# Interface mutations in a minibinder against a Tumebacillus DUF2935 protein

The surface covered by the binder on the DUF2935 domain-containing protein from Tumebacillus was largely helical, with charged, aromatic and aliphatic side chains. All structures and binding outcomes described here came from computation, and none was measured.

Target sequence: MHLSHYGSKVPLRLLDEVEFWKRQENEHTVVIQTLAPDLEPKYKEALSKWGEAFAQVDGLATRYLEVIVRSGDRISEHNKQCVLHLLDVSLHQSQLFIHFLHVLKNSSNAPSMSNPVVRIVLDHIRRESEYFIGAVEGVLVKK

Starting binder sequence: DEENERVEKKVKKLLEKLDEFKEMIREKRDKRYDTGGDDEEDYEEIKEEDREEQFQFRLFQIYIIIIAKMIN

Computed backbone of the complex, before any changes:
């Protein structure tokens, strides 16, 4: 399927996903620390850095949406390339976060990480990041 | 232990509901720009929809956190 199947609005559609899910991934870093406040310092520090990185991508997606809307016309080729680059960064970032969650779930010795409900929520959070990747890839390859 | 299993079941059901909500959101977004949504007036309506969706996600997460902390 072609990017033009959605017309000239595919970059806007992709930015919608990035903005929404990067905000959700940021909030997920807080959810994890709320459910497992006894996490080892290295994991708490890592989660805080993940949240900051997600917020940066979220902010860029918002700014790109504002720029495109304020332009009022078609998206320039330069702006399309900026969107595709942001999208690529966003996908790679979520893949790294998924790996981090695997490491966290299997390596932490915090008592909270033995709680089955906490582990169910961690699995859900991982699946949310997988869902984002699948949704974006679906738009790009036109399922 | 029965209480823990009950909490697990409840959390799993809430997560299933959230999954259903995600599919509804995705369907709406696939249609969002078919007729509009790329000027400032349409953008404000889109942002309001996004706020409502994010609010619903946050409510699910808060409720899951509350339930999960009841057994800790």
């Amino acid at each position: 399927m072609h990017l033009s199947h959605y017309g000239s609005k595919v970059p806007l559609r992709l930015l919608d996903e990035v903005e929404f899910w990067k905000r959700q991934e940021n909030e997920h870093t807080v959810v994890i620390q709320t459910l497992a406040p006894d996490l080892e310092p290295k994991y708490k520090e890592a989660l805080s850095k993940w949240g900051e990185a997600f917020a940066q991508v979220d902010g860029l997606a918002t700014r790109y949406l504002e720029v495109i809307v304020r332009s009022g016309d078609r998206i320039s080729e330069h702006n399309k390339q900026c969107v595709l680059h942001l999208l690529d960064v966003s996908l790679h970032q979520s893949q790294l976060f998924i790996h981090f969650l695997h490491v966290l779930k299997n390596s932490s010795n915090a008592p909270s990480m033995s709680n089955p409900v906490v582990r169910i929520v961690l699995d859900h959070i991982r699946r949310e990041s997988e869902y984002f990747i699948g949704a974006v890839e679906g738009v790009l390859v036109k399922k | 232990d029965e209480e823990n299993e009950r909490v697990e079941k409840k959390v799993k059901k809430l997560l299933e509901k959230l999954d259903e909500f995600k599919e509804m959101i995705r369907e709406k977004r696939d249609k969002r720009y078919d007729t509009g949504g790329d000027d400032e007036e349409d953008y404000e309506e889109i942002k309001e929809e996004d706020r409502e969706e994010q609010f619903q996600f946050r409510l699910f997460q808060i409720y899951i956190i509350i339930i999960a902390k009841m057994i800790n």

The binder had 72 residues and three helices. Each trial was made from and compared with the incumbent, the best design up to that point, which was initially the starting sequence.

## Helix 2 and the central interface

In trial 1, Y33→F + D38→L, in helix 2 and the following loop, left predicted binding essentially unchanged and was not kept. Without the hydroxyl, binder F33 lost the hydrogen bond to target D16, but it still lay against target L12 and D16 and made a backbone hydrogen bond with target K9. Binder L38 exchanged a salt bridge to target K9 for nonpolar contact with target V69, so gains may have offset losses.

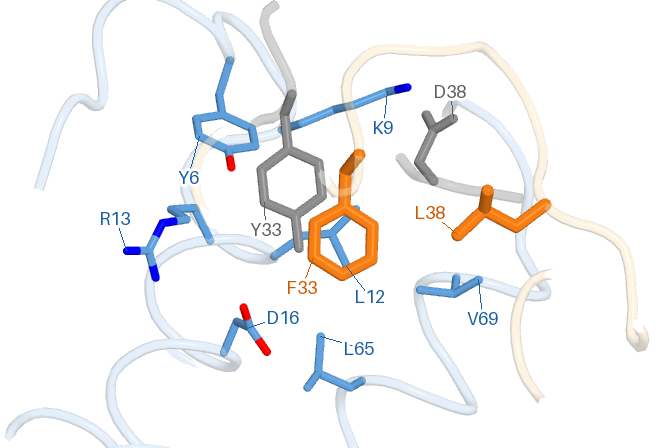
Y33→F + D38→L near target K9, L12, D16 and V69, with old side chains in gray, new ones in orange and target residues in blue. Each close-up shows one of several predicted models, with close polar atoms joined by dashes; the description keeps to bonds found in a majority of the models.

Trial 2, R29→N + Y33→Q in helix 2, was strongly disfavored by the calculation. Binder R29 had rested against target R13 and F20, and binder Y33 against target K9, L12, R13 and D16. The variant had no reliable modelled placement, perhaps because two smaller amides could not cover that surface.

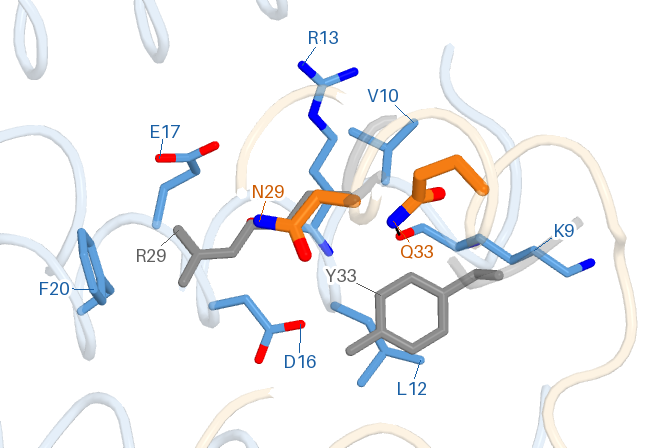
R29→N + Y33→Q with target K9, L12, R13, D16 and F20.

Q54→W, in helix 3, reduced predicted binding in trial 3. The glutamine had touched target F20 and R23, whereas the tryptophan reached only R23, and binder R29 lost its backbone hydrogen bond to target R13. The bulky indole may have fitted poorly here.

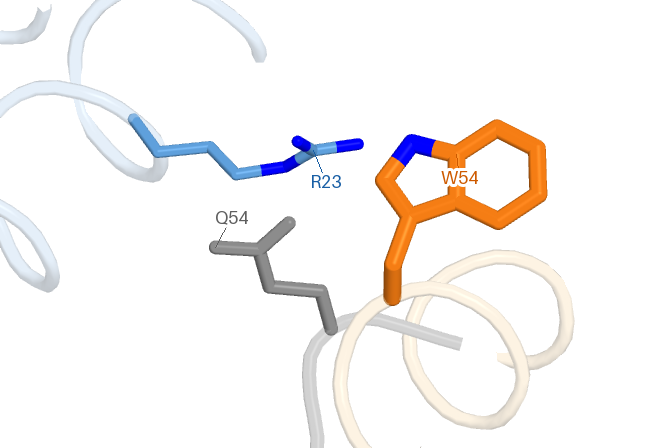
Q54→W beside target R23, with the old binder superposed on the new pose.

The predicted effect of R32→N in trial 4 was strongly negative. This helix 2 arginine had formed a salt bridge with target D16, and no dependable complex was obtained without it. The short, neutral asparagine presumably lacked both the reach and the charge to replace it.

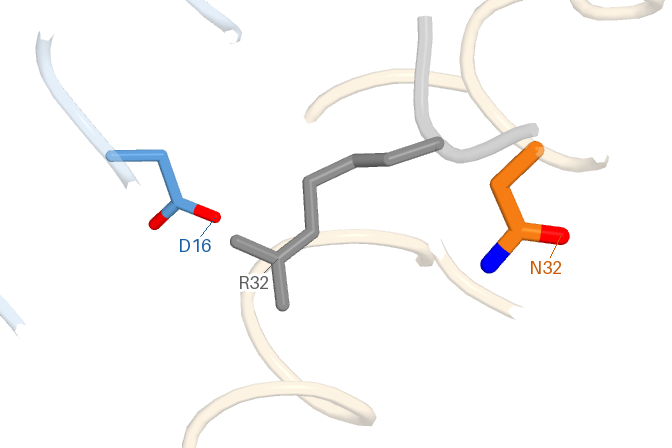
R32→N beside target D16.

Trial 5 combined R26→K + R29→L, in helices 1 and 2, and came out far behind in the prediction. Binder R26 had contacted target Y131 and A135, while binder R29 had made a backbone hydrogen bond with target R13. The variant's binding mode was uncertain, and the two mutations' effects could not be separated.

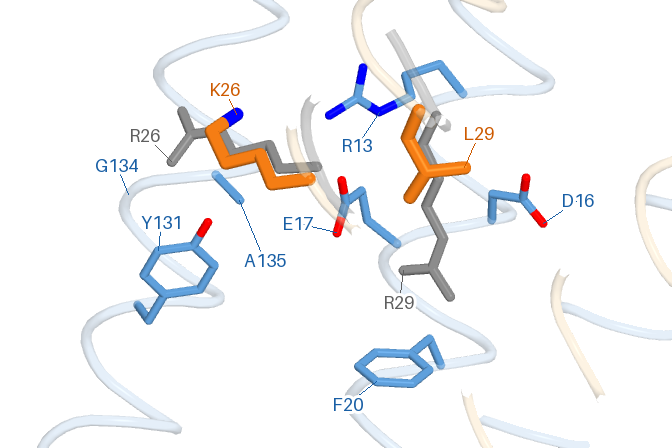
R26→K + R29→L with target R13, F20, Y131 and A135.

With R29→L + Y33→E in trial 6, predicted binding was greatly reduced. No trustworthy arrangement emerged. Besides removing the arginine and the aromatic ring from helix 2, the pair would have put a carboxylate near target D16, a plausible source of repulsion.

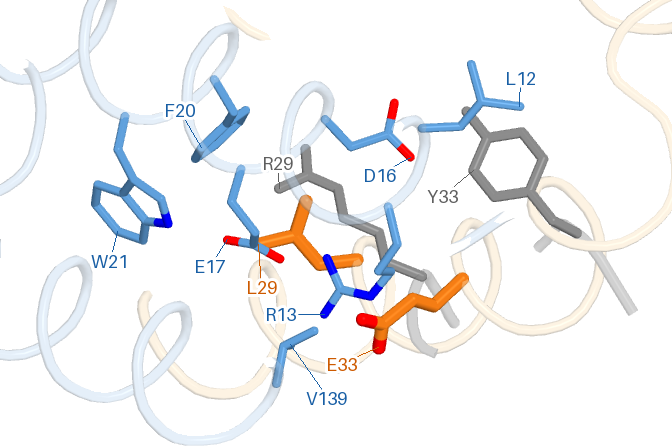
R29→L + Y33→E near target L12, R13, D16 and F20, with the variant superposed on the earlier pose.

E53→V, in helix 3, was disfavored by the calculation in trial 7. Valine made fuller contact with target F20, which the glutamate had only grazed, but binder K22 and E23 no longer packed against target Y131. The added nonpolar contact apparently did not offset these shifts or valine's low helix propensity.

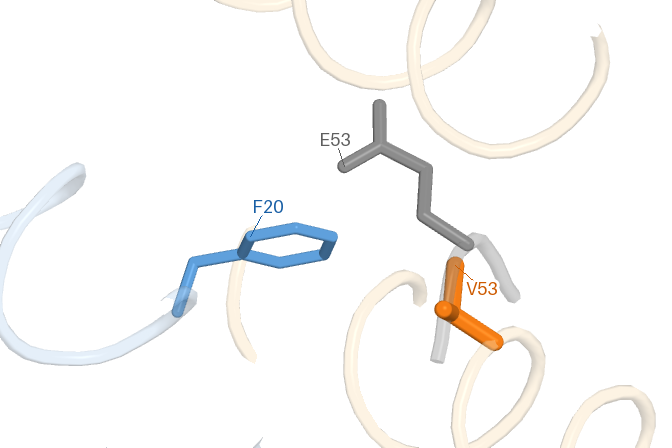
E53→V beside target F20.

## The loop and the start of helix 3

Trial 8, E23→D + D38→N, in helix 1 and the loop, was about neutral in the prediction and was not retained. Binder D23 preserved the hydrogen bond to target Y131, while binder N38 gave up the salt bridge to target K9. Together with trial 1, this suggested that the bridge was dispensable.

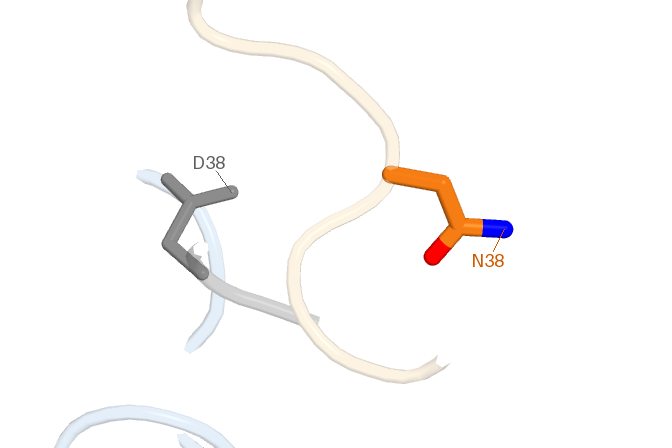
D38→N, with the old binder superposed on the new pose and no target residue near enough to draw.

Predicted binding was roughly unchanged by Y43→I in trial 9, and the incumbent stayed. The helix 3 tyrosine had spanned target L65, E66 and V69, whereas isoleucine touched only V69. The ring therefore seemed inessential, although a new salt bridge from binder R26 to target E17 may have compensated.

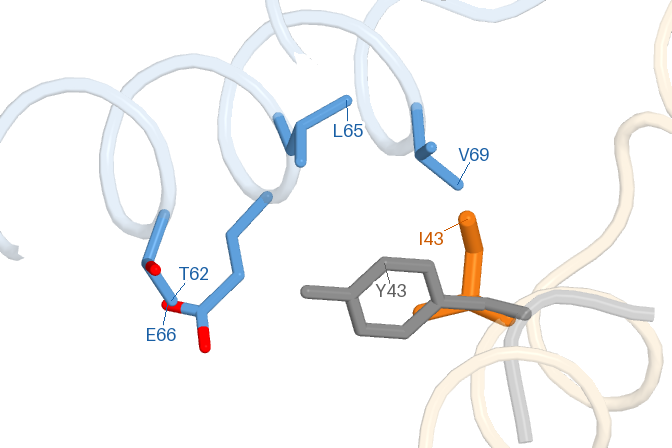
Y43→I with target T62, L65, E66 and V69.

In trial 10, Y43→R + D50→N, both in helix 3, improved predicted binding and became the incumbent. Binder R43 kept contact with target L65 and V69 and added a salt bridge to target E19. Binder N50 barely reached the target but removed a negative charge from beside target D16 and E19. Both mutations plausibly suited this acidic patch, though neither was tested alone.

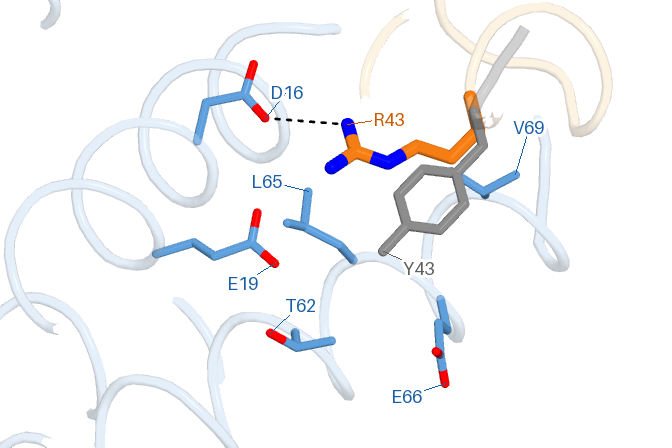
Y43→R with target D16, E19, L65 and V69.

## The junction of helices 1 and 2

Trial 11, K22→F + R29→I, had a large negative predicted effect. In the incumbent, binder K22 in helix 1 lay against target W21 and Y131 and paired with target E128, while binder R29 paired with target E17. Nonpolar replacements could form neither salt bridge, which may explain why the variant could not be placed reliably.

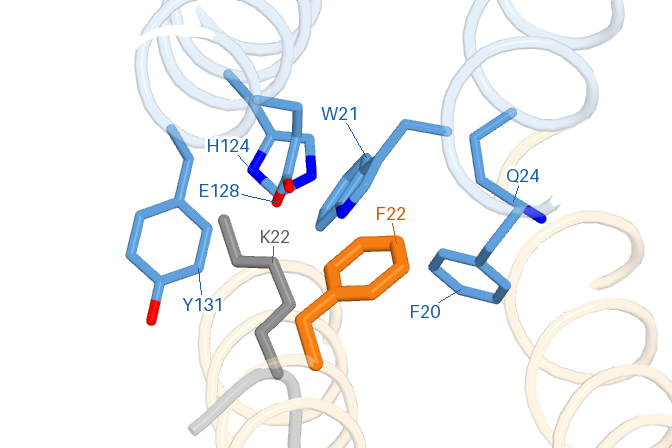
K22→F with target F20, W21, E128 and Y131.

The calculation strongly disfavored E23→R + D30→E + I64→E, one mutation per helix, in trial 12. Binder E23 had hydrogen-bonded to target Y131, binder D30 had paired with target R13 and K142, and binder I64 had just brushed target V121. Charge reversal, a longer acid or a new charge beside nonpolar surface could each have contributed, but no credible complex was available to distinguish them.

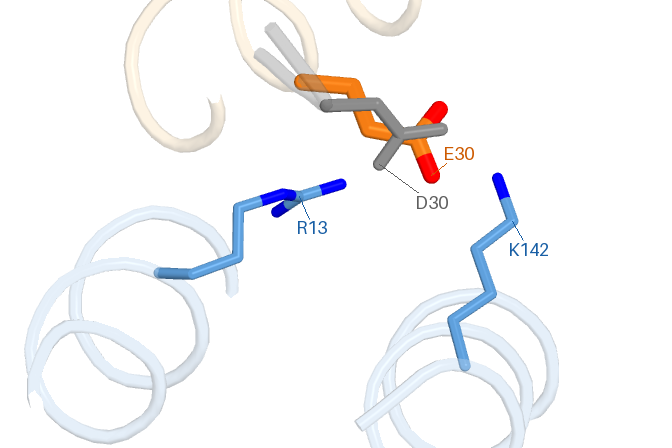
D30→E near target R13 and K142, with the variant superposed on the earlier pose.

D30→F + I46→F, in helices 2 and 3, came out behind in the prediction in trial 13. Binder F30 touched target E17 but forfeited the salt bridges to target R13 and K142. Binder position 46 made no persistent contact before or after, so the lost charge pairing was the likelier cause.

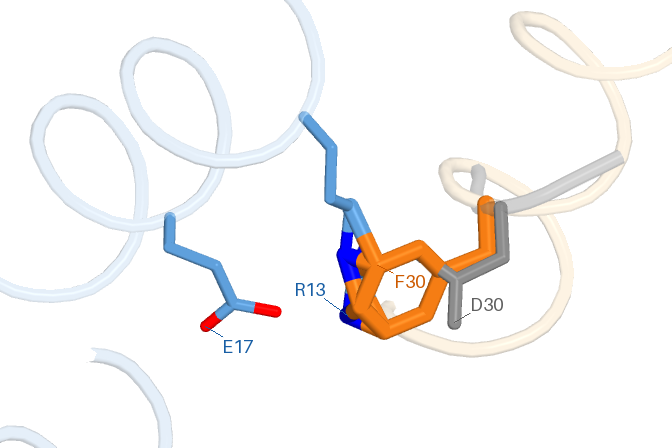
D30→F near target R13 and E17, with the old binder superposed on the new pose.

## The two ends of the interface

In trial 14, Q61→M, late in helix 3, was favored by the calculation and carried forward. The glutamine's hydrogen bond to target Q24 gave way to methionine packing against target V31, and binder I46 and N50 gained contacts with target D16 and F20, respectively. A flexible nonpolar side chain apparently suited this site better than an amide.

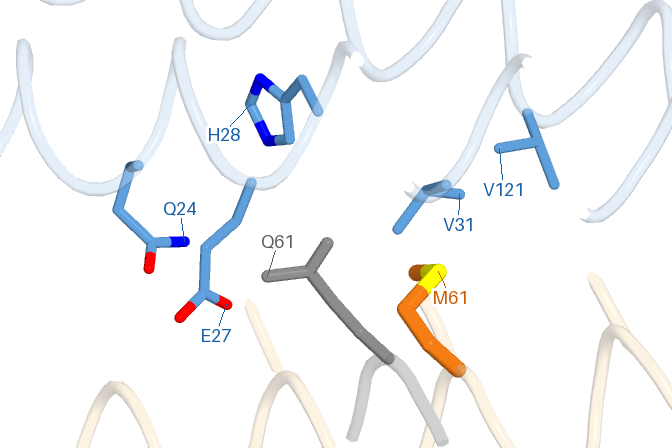
Q61→M with target Q24, H28, V31 and V121.

Trial 15, L15→I in helix 1, sharply reduced predicted binding. Both isomers lay against target H124, although binder R43 and I46 lost contacts with target V69 and D16, respectively. Branching at the β-carbon may have strained the helix, but the contacts did not explain so large an effect.

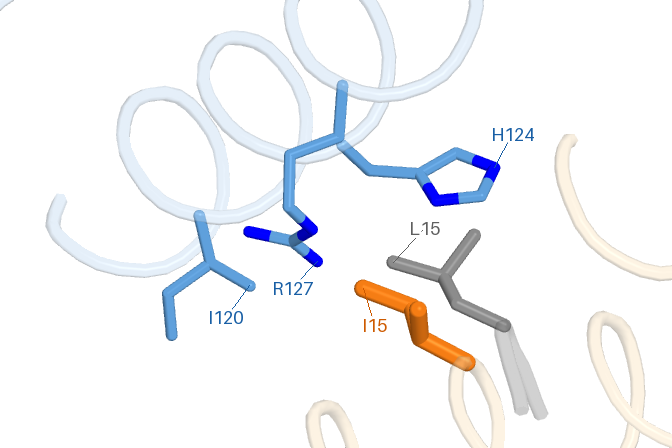
L15→I with target I120, H124 and R127.

For K22→R + D39→F + D42→L in trial 16, the predicted effect was positive, and the variant became the incumbent. In helix 1, binder R22 preserved the lysine's contacts with target W21, Y131 and E128. Early in helix 3, where neither aspartate had engaged the target consistently, binder F39 settled against target S8, K9, L12 and G72, and binder L42 against target K9. The added packing was a plausible cause, but no mutation was isolated.

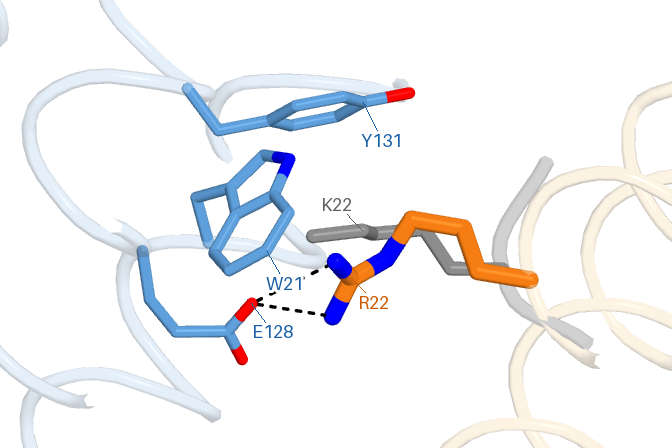
K22→R with target W21, E128 and Y131.

Trial 17 applied L15→I to this incumbent, and predicted binding was reduced. Contact with target H124 again persisted, while binder I71 lost contact with target P116. The penalty in both backgrounds suggested a preference for leucine's shape or helix propensity.

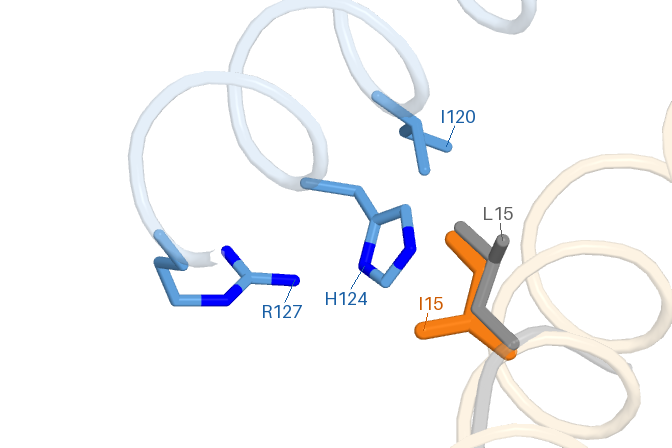
L15→I beside target I120, H124 and R127.

## The whole interface

The best design was that of trial 16, which carried K22→R + D39→F + D42→L + Y43→R + D50→N + Q61→M and came out far ahead of the start in the prediction.

Final binder sequence: DEENERVEKKVKKLLEKLDEFREMIREKRDKRYDTGGDFEELREEIKEENREEQFQFRLFMIYIIIIAKMIN

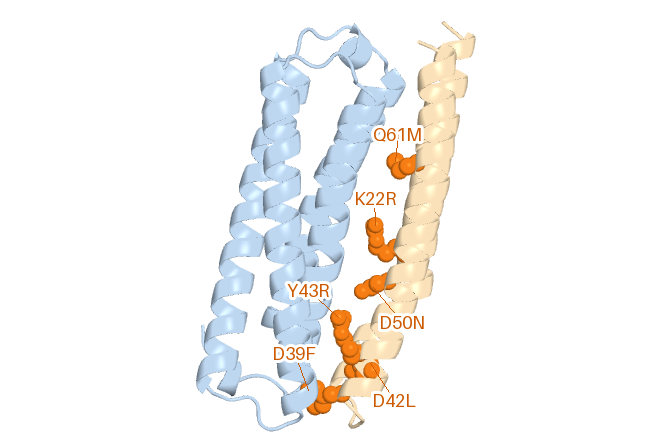
The final complex, with the target in pale blue, the binder in pale orange and side chains that differ from the start as orange spheres.

The predictions favored a binder that complemented the target's charges. Near target D16 and E19, they preferred binder R43 together with neutral N50. Binder R32 also mattered in the starting design, although it made no steady contact in the final model. Elsewhere, the favored designs kept a long basic residue at binder position 22 for target E128, and binder D30 for target R13.

Nonpolar packing was favored around these charge pairs: an aromatic ring at binder position 33 and binder F39 and L42 near target K9 and L12, binder M61 against target V31, and binder L15 against target H124. Binder I65 and I71 covered target L35 and V117, respectively, but were not varied.

The calculations argued against binder N32, I15, V53 and W54. They also disfavored every variant that replaced binder R29 or D30, or put glutamine or glutamate at position 33, although those mutations always came with others.